An antibody Fv against a DUF6265 domain-containing protein

The surface covered by the binder was formed mainly by the β-strands of a DUF6265 domain-containing protein from Alteromonadales. It mixed aromatic and aliphatic side chains with glutamates and extended into neighbouring loops. All structures and binding effects described here were computed, not measured.

Target sequence: MGGSMMGAFKLVVEDQVQFYEIETISQVNDTLMFRLKHFNKDLTGWEEKDKTVDFKLVKVTDNKVYFNGLTLERINDNEINIYVAIEQEGNTTEEKFNYKRVE

Starting Fv: VH: QVQLVQSGAEVKKPGSSVKVSCKASGGTSDYYTISWVRQAPGQGLEYLGEVIVIAGIANYNKKFKGRVTITADKSTSTAYMELSSLRSEDTAVYYCARADFPDPHFVRYGDYWGQGTMVTVSS VL: DVVMTQSPLSLPVTLGQPASISCRSSQSLLTRNGNTYLNWFQQRPGQSPRRLIYKVSYRSSGVPDRFSGSGSGTDFTLKISRVEAEDVGVYYCMQESTFRLTFGQGTKLEIK

Predicted structure:
């Protein structure tokens, strides 16, 4: 839809929104880029206007898209998982986030 | 290497306030929290709250009933903790601690501590 | 808030012998993403705390392999396979599975 995908995440603590995260996946220079920005609940941005957090495509399989630092896994037409690799103190761990399609 | 340097020791009277600073240096990520933890003499660790430095978003332990204010200046990588209406039981060493969080999403990792700031409340 | 309860609160140990510290949480620390954010901290006399173990069983950098963590749900254990003189201090469990961090009361390890 429009040559890109978008997603959103919000952190809620004790029924209060803390911040939003907006993500896109789009084609850039013959590859895919996963990009994001963060916003306070009043939409004040965390990043400078021209800055994003970027993850470059590594490879694609039938049900997974691998970026440098995160992986998308298609569960079905309405559901994906995002796996974030965390390197901490010589260990690599993984965090999973489940996303569902919203109309 | 990340270092956290706190402001110096303070002696305060009951009813006054104290503001402790915590300057972070040497980190490569802009995405981190500064948490505040205190330790009364001979006692355990007690969480006061934290701030997401890049955002200025703070969250607090309810126990302090609005007596604590945690702020950040992202341009100087400095967090501040202000405790008001001081009581003798607020005498403690106050530590700041830094944790980074991944992009995307907020899950904290890493652990860097300041040297501690002794705050003494006496009449 | 999640209450973290440690036992014992005082742990005299002979040099070279094993030590074990228990931590229990008032609710499960297993999160929706399948991780459990249970930490162990060490505070040596006169020093700031330092993290020994994160996510139940991962050792922080520079922590000797004689330290190990285990557990799930609400019950967690820190073990020291062979206590050394430098291990004297207070040990805290801490959870960050909820946004508001909470600590156990601490366990003071002493050489007897």
């Amino acid at each position: 839809m429009g040559g890109s995908m978008m997603g959103a995440f919000k952190l809620v603590v004790e029924d209060q929104v803390q911040f939003y995260e907006i993500e896109t996946i789009s084609q850039v220079n013959d590859t895919l880029m996963f990009r994001l920005k963060h916003f306070n609940k009043d939409l004040t941005g965390w990043e400078e206007k021209d800055k994003t957090v970027d993850f470059k495509l590594v490879k694609v399989t039938d049900n997974k898209v691998y970026f440098n630092g995160l992986t998308l896994e298609r569960i079905n037409d309405n559901e994906i998982n995002i796996y974030v690799a965390i390197e901490q103190e010589g260990n690599t761990t993984e965090e999973k986030f489940n996303y569902k399609r919203v109309e | 290497q990340v270092q956290l340097v706190q402001s110096g020791a303070e002696v305060k009277k009951p009813g006054s306030s104290v503001k402790v600073s915590c300057k972070a240096s040497g980190g490569t990520s802009d995405y981190y929290t500064i948490s505040w933890v205190r330790q009364a003499p001979g006692q355990g660790l007690e969480y006061l709250g934290e701030v997401i430095v890049i955002a200025g978003i703070a969250n607090y332990n309810k126990k302090f009933k609005g007596r604590v204010t945690i702020t950040a200046d992202k341009s100087t990588s400095t967090a501040y903790m202000e405790l008001s209406s001081l009581r003798s039981e607020d005498t403690a060493v106050y530590y700041c601690a830094r944790a980074d969080f991944p992009d995307p999403h907020f899950v904290r990792y890493g652990d860097y501590w300041g040297q501690g700031t002794m705050v003494t409340v006496s009449s | 808030d999640v209450v973290m309860t440690q036992s014992p609160l005082s742990l005299p140990v002979t040099l070279g012998q094993p030590a074990s510290i228990s931590c229990r949480s008032s609710q499960s620390l297993l999160t929706r993403n399948g991780n459990t954010y249970l930490n162990w901290f060490q505070q040596r006399p006169g020093q700031s705390p330092r993290r020994l173990i994160y996510k139940v069983s991962y050792r922080s950098s520079g922590v000797p392999d004689r330290f190990s963590g285990s557990g799930s749900g609400t019950d967690f254990t820190l073990k020291i396979s062979r206590v050394e003189a430098e291990d004297v201090g207070v040990y805290y469990c801490m959870q960050e599975s909820t946004f508001r961090l909470t600590f156990g009361q601490g366990t003071k390890l002493e050489i007897k």

Binder residues carry the prefix H: (heavy chain) or L: (light chain), target residues carry none, and numbering is sequential along each chain. Initially, CDR-H3 lay against the strands, CDR-H1 and CDR-H2 gathered around W46, and the light chain made polar contacts around E95. Each variant was built on the running best, at first the starting design.

With L:N35D, L:Y58K, L:F99S and L:R100K in place, the binder was predicted to underperform the running best. Hydrogen bonds to E94 and E95, packing against N91, T93, L11 and V13, and a salt bridge to E14 were lost, although L:S99 bonded to E14. No single substitution could be blamed.

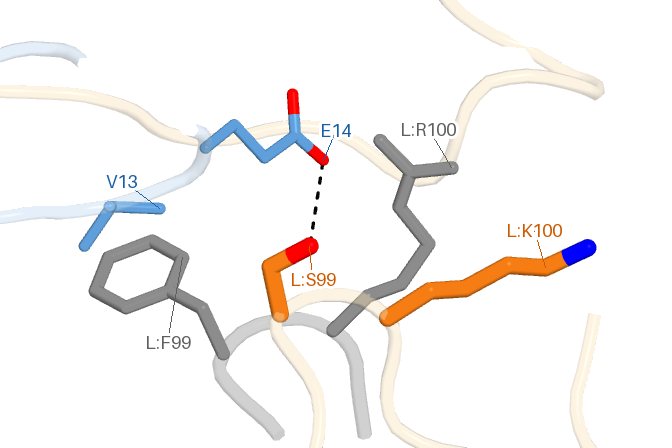
L:F99S and L:R100K near V13 and E14, with the old binder laid onto the new pose (old side chains gray, new orange, target blue). Dashes in these pictures mark polar contacts in a single prediction; the discussion ignores those that don't recur across predictions.

After H:Y109L in CDR-H3, affinity was expected to stay about level. Leucine gave up the tyrosine's packing against I86 and Q88, which suggested that this contact was dispensable.

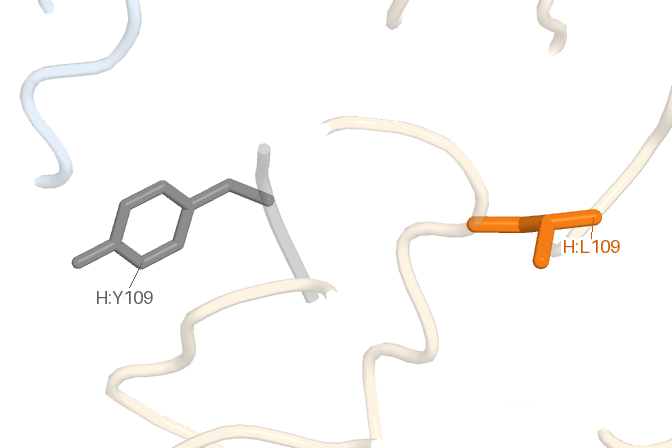
H:Y109L, with the old binder laid onto the new pose.

Predicted binding after H:V107I was essentially the same. The larger CDR-H3 side chain kept E95 and F97 and also reached I86, without evident benefit.

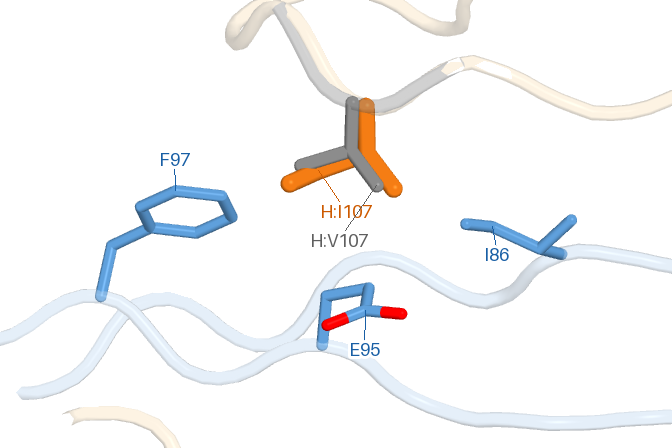
H:V107I beside I86, E95 and F97.

H:A55K and H:P104E together rendered the binder far less potent in the model. No reliable pose emerged, so the new contacts were unknown. H:A55 had touched N40 and W46, while H:P104 had rested among L36, F55, L70 and V84, where burying a carboxylate would plausibly be costly.

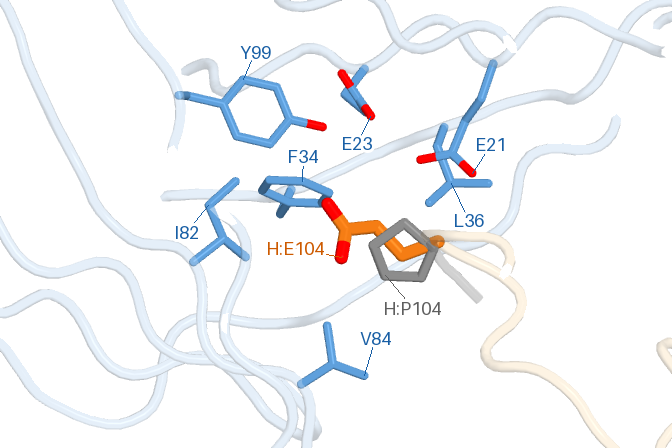
H:P104E among E21, E23, F34, L36, I82, V84 and Y99.

With H:P104M alone, the binder was predicted to outperform the running best, and the substitution was kept. Methionine retained L36 and V84 and exchanged F55 and L70 for E23, F34 and I82. Its longer, flexible side chain probably filled this largely hydrophobic pocket better than proline.

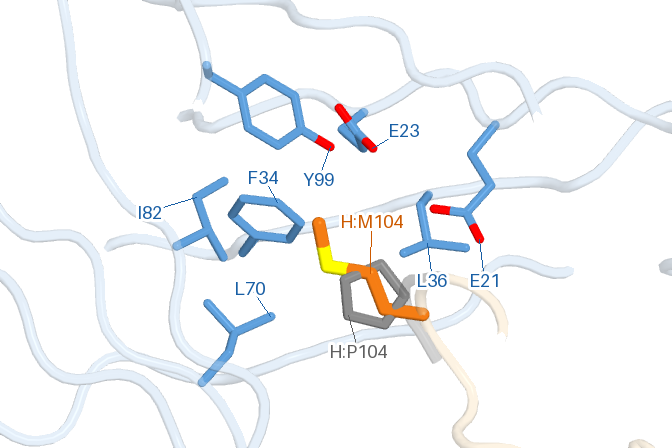
H:P104M among E21, E23, F34, L36, L70, I82 and Y99.

Following L:R100N in CDR-L3, computed affinity hardly moved. Asparagine lost the salt bridge to E14 and found no lasting partner. The ion pair apparently contributed little, or small rearrangements elsewhere offset its loss. Arginine was retained.

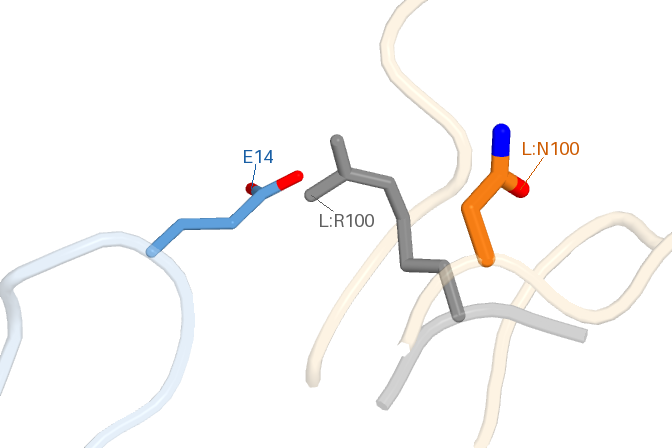
L:R100N beside E14.

Modelled binding after H:Y31R, H:A55Q, H:D103L and H:H105V was far weaker. H:R31 lost H38 but formed a salt bridge with E47, H:Q55 bonded to Q18 instead of N40, and H:L103 preserved the existing contacts. H:H105 had packed against F9, F97 and Y99, with hydrogen bonds to E21 and Y99, whereas valine reached only F97. This was a likely cause, though not an isolated one.

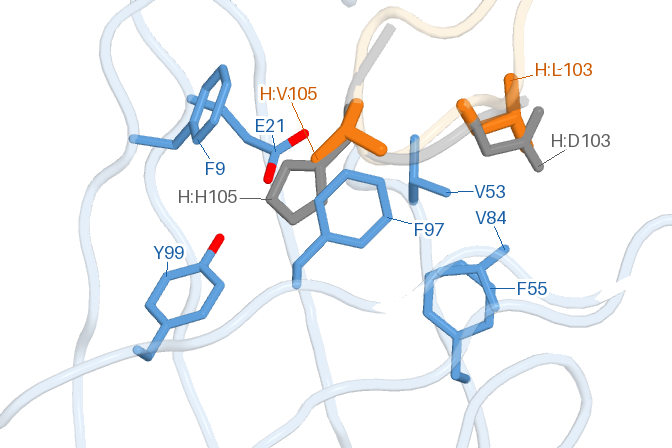
H:H105V and H:D103L with F9, E21, V53, F55, V84, F97 and Y99.

The combination of H:A55F, H:N59V, L:N33D and L:N35Y left the binder much less potent by prediction, with no dependable pose to interpret. It removed asparagines that had bonded to Q18 and E95, and may also have introduced crowding or repulsion near E95.

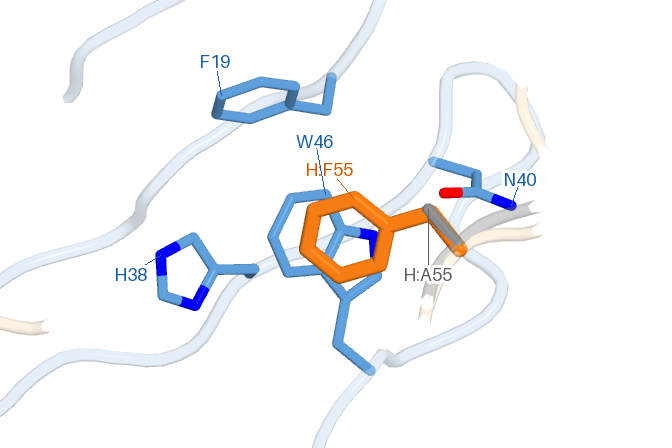
H:A55F near F19, H38, N40 and W46, with the variant laid onto the earlier pose.

Carrying H:A55G and H:M104F, the binder was predicted to surpass the running best, and both were carried forward. Phenylalanine kept all of methionine's partners and added L70, F97 and Y99. Glycine, in CDR-H2, lost W46 but preserved the backbone hydrogen bond to N40. Fuller occupation of the pocket by an aromatic ring seemed the likelier explanation, although the substitutions were not separated.

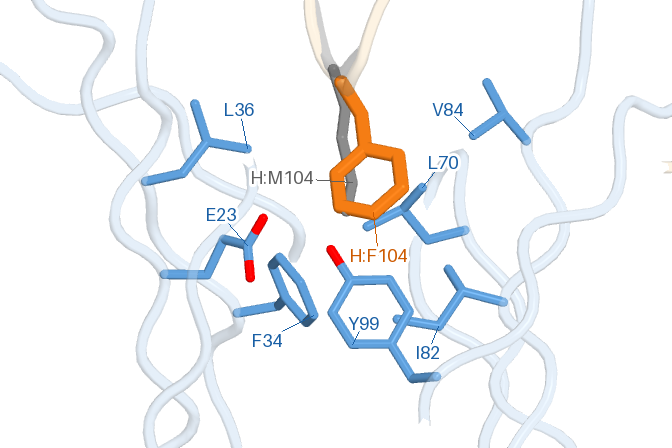
H:M104F among E23, F34, L36, L70, I82, V84 and Y99.

With H:H105I and L:S61H, affinity was expected to fall sharply. The CDR-L2 substitution preserved the contacts with E89, but isoleucine, like valine before it, held only F97 and lost F9, E21 and Y99. A branched aliphatic side chain appeared to be a poor replacement for the flat, polar imidazole.

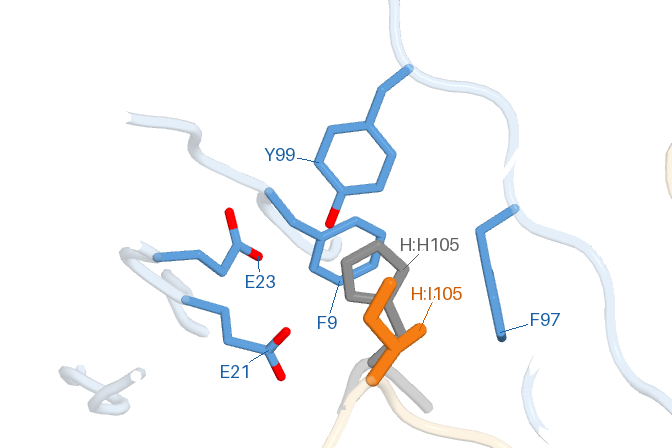
H:H105I with F9, E21, E23, F97 and Y99.

Computed binding after H:G55D was about the same, and glycine stayed. Aspartate traded the backbone hydrogen bond to N40 for packing against W46, suggesting some latitude at this position.

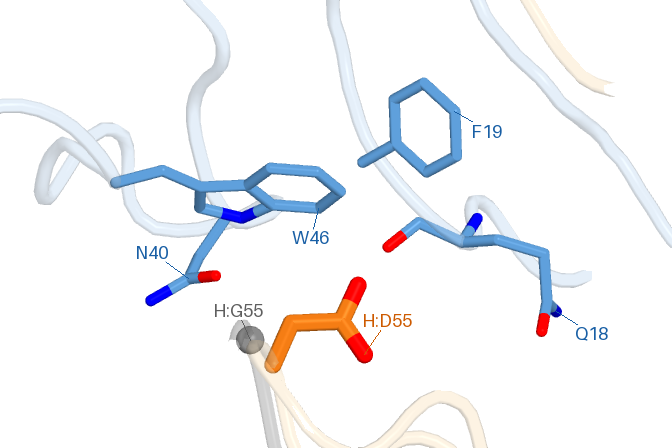
H:G55D near Q18, F19, N40 and W46.

H:V107I, retried on this newer background, left the modelled binder about equally potent. Valine here touched only E95, and isoleucine added I86 and F97. Extra contact again brought no clear gain, and valine remained.

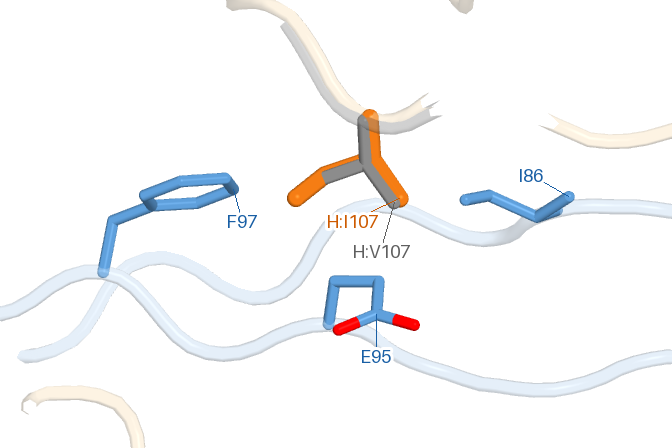
H:V107I with I86, E95 and F97.

With H:D103P and L:N35A in place, the binder outperformed the running best in the prediction and replaced it. Proline kept the backbone hydrogen bond to H38 and the packing against V53 but lost F55, while alanine gave up a hydrogen bond to E95. The contacts thus did not explain the gain. Proline may have stiffened CDR-H3 or avoided the cost of desolvating an aspartate.

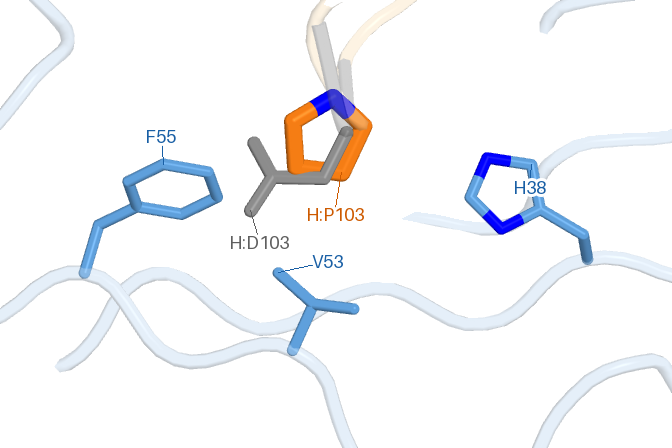
H:D103P beside H38, V53 and F55.

After H:V107N, L:Y58V, L:F99M and L:R100K, predicted affinity decreased steeply. The four positions lost contact with E95, T93, L11 and E14, respectively. Since the E14 salt bridge had earlier proved expendable, thinner packing or a polar amide against F97 seemed more likely causes.

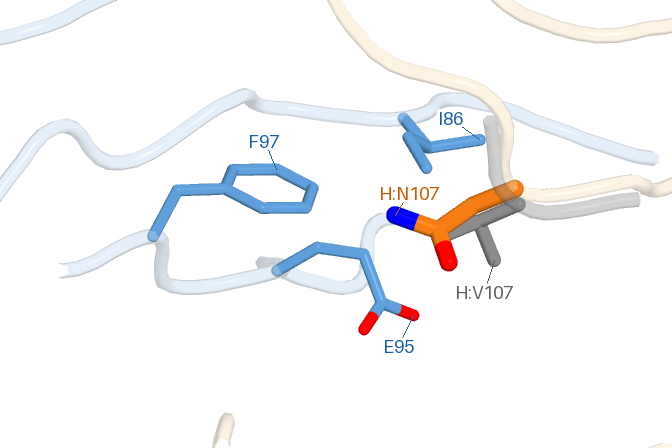
H:V107N near I86, E95 and F97.

Binding after L:Y37R in CDR-L1 was predicted to be roughly unchanged, and tyrosine was retained. A salt bridge to E95 replaced a hydrogen bond and packing with the same residue, apparently an even exchange.

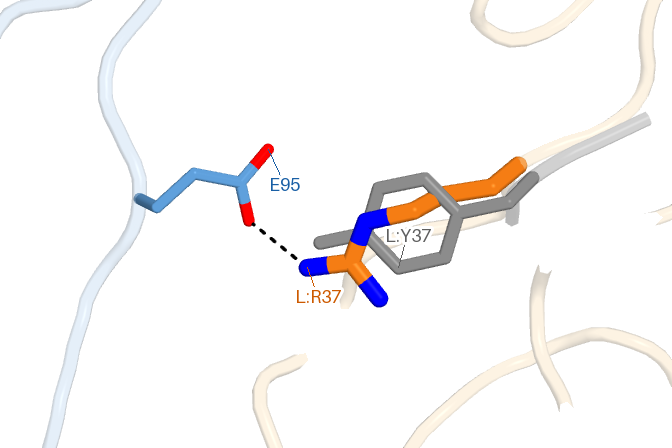
L:Y37R beside E95.

H:Y31L, H:N59A, H:H105L and H:Y109F made the binder far less potent in the calculation. H:F109 kept its packing, but H:L31 lost H38 and E47, and H:A59 lost Q18. H:L105 touched E95 and F97 while giving up F9, E21 and Y99. The combined loss of hydrogen bonds and ring packing probably mattered.

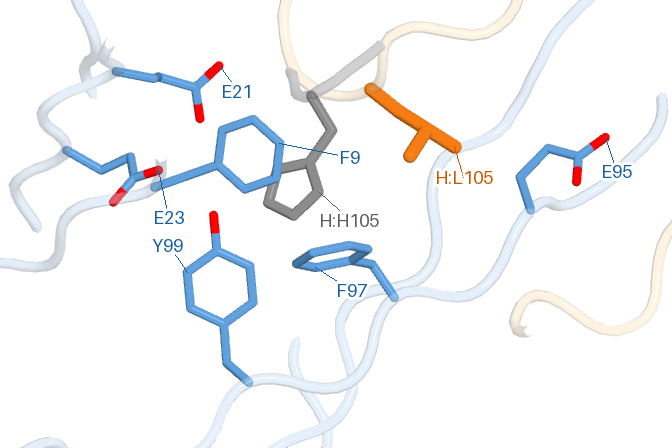
H:H105L with F9, E21, E23, E95, F97 and Y99.

Bearing H:I52M, H:P103H, H:H105F and L:N33W, the binder was predicted to fall far short of the running best. The first two preserved their contacts, and tryptophan settled against F97. H:F105 kept F9, F97 and the backbone bond to E21 but lost Y99. An aromatic ring alone may not have sufficed there, although removing the proline or adding a bulky tryptophan could also have contributed.

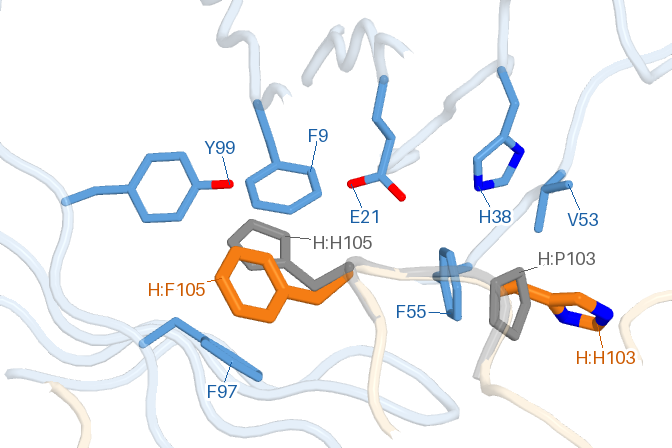
H:H105F and H:P103H with F9, E21, H38, V53, F55, F97 and Y99.

Following H:I54R, H:A99I, H:P102N and L:T98P, affinity was expected to increase, and all four were kept. H:R54 still lay against W46 and added a hydrogen bond to its backbone. H:N102 touched I86 instead of V84, L:P98 made a new contact with L11, and H:I99 had no lasting contact with the target. The new interactions may have helped, but the gain could be assigned only to the group.

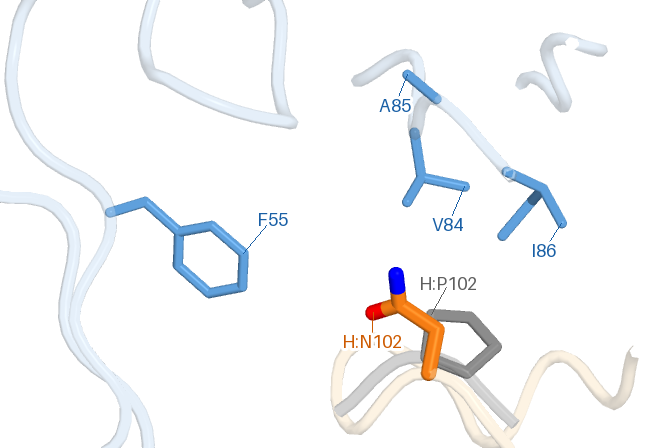
H:P102N near F55, V84, A85 and I86.

This variant was the best overall and was predicted to bind far more strongly than the starting design. It carried H:I54R, H:A55G, H:A99I, H:P102N, H:D103P, H:P104F, L:N35A and L:T98P.

Final Fv: VH: QVQLVQSGAEVKKPGSSVKVSCKASGGTSDYYTISWVRQAPGQGLEYLGEVIVRGGIANYNKKFKGRVTITADKSTSTAYMELSSLRSEDTAVYYCARIDFNPFHFVRYGDYWGQGTMVTVSS VL: DVVMTQSPLSLPVTLGQPASISCRSSQSLLTRNGATYLNWFQQRPGQSPRRLIYKVSYRSSGVPDRFSGSGSGTDFTLKISRVEAEDVGVYYCMQESPFRLTFGQGTKLEIK

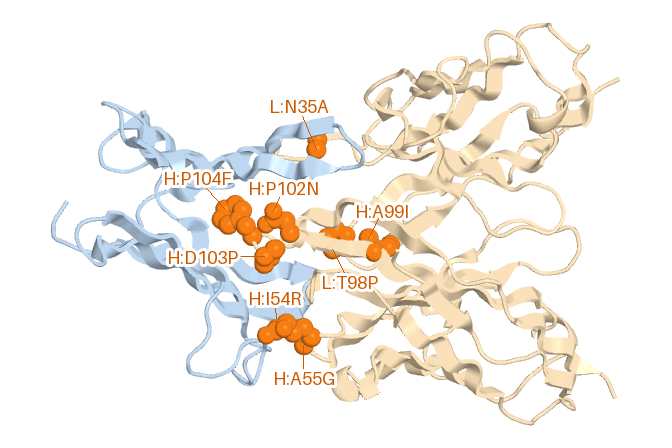
The final complex, with the target pale blue, the binder pale orange and side chains that differ from the start as orange spheres.

Taken together, the predictions favored a binder anchored by CDR-H3. The clearest preference was for a large hydrophobic side chain at H:104, in the pocket lined by F34, L36, L70, I82 and V84: methionine helped by itself, and phenylalanine accompanied a further gain. Histidine was favored at H:105, where it combined ring packing against F9, F97 and Y99 with hydrogen bonding. Every variant that replaced it fared far worse, though each also carried other substitutions. Proline at H:103 belonged to a favorable pair.

Around this anchor, the favored design enclosed W46 with H:Y31, H:I52, H:R54, H:I57 and H:F101, covered L11 with the nonpolar H:F106, L:P98 and L:F99, and offered E95 hydrogen-bond donors or positive charge through L:N33, L:Y37 and L:K55. The single substitutions tried at H:55, H:107, H:109, L:37 and L:100 changed little, so an added contact or salt bridge did not in itself mean stronger predicted binding. On the less certain evidence of combined substitutions, the predictions argued against placing a charge in the H:104 pocket, replacing H:H105, or thinning the packing of L:Y58 and L:F99 together.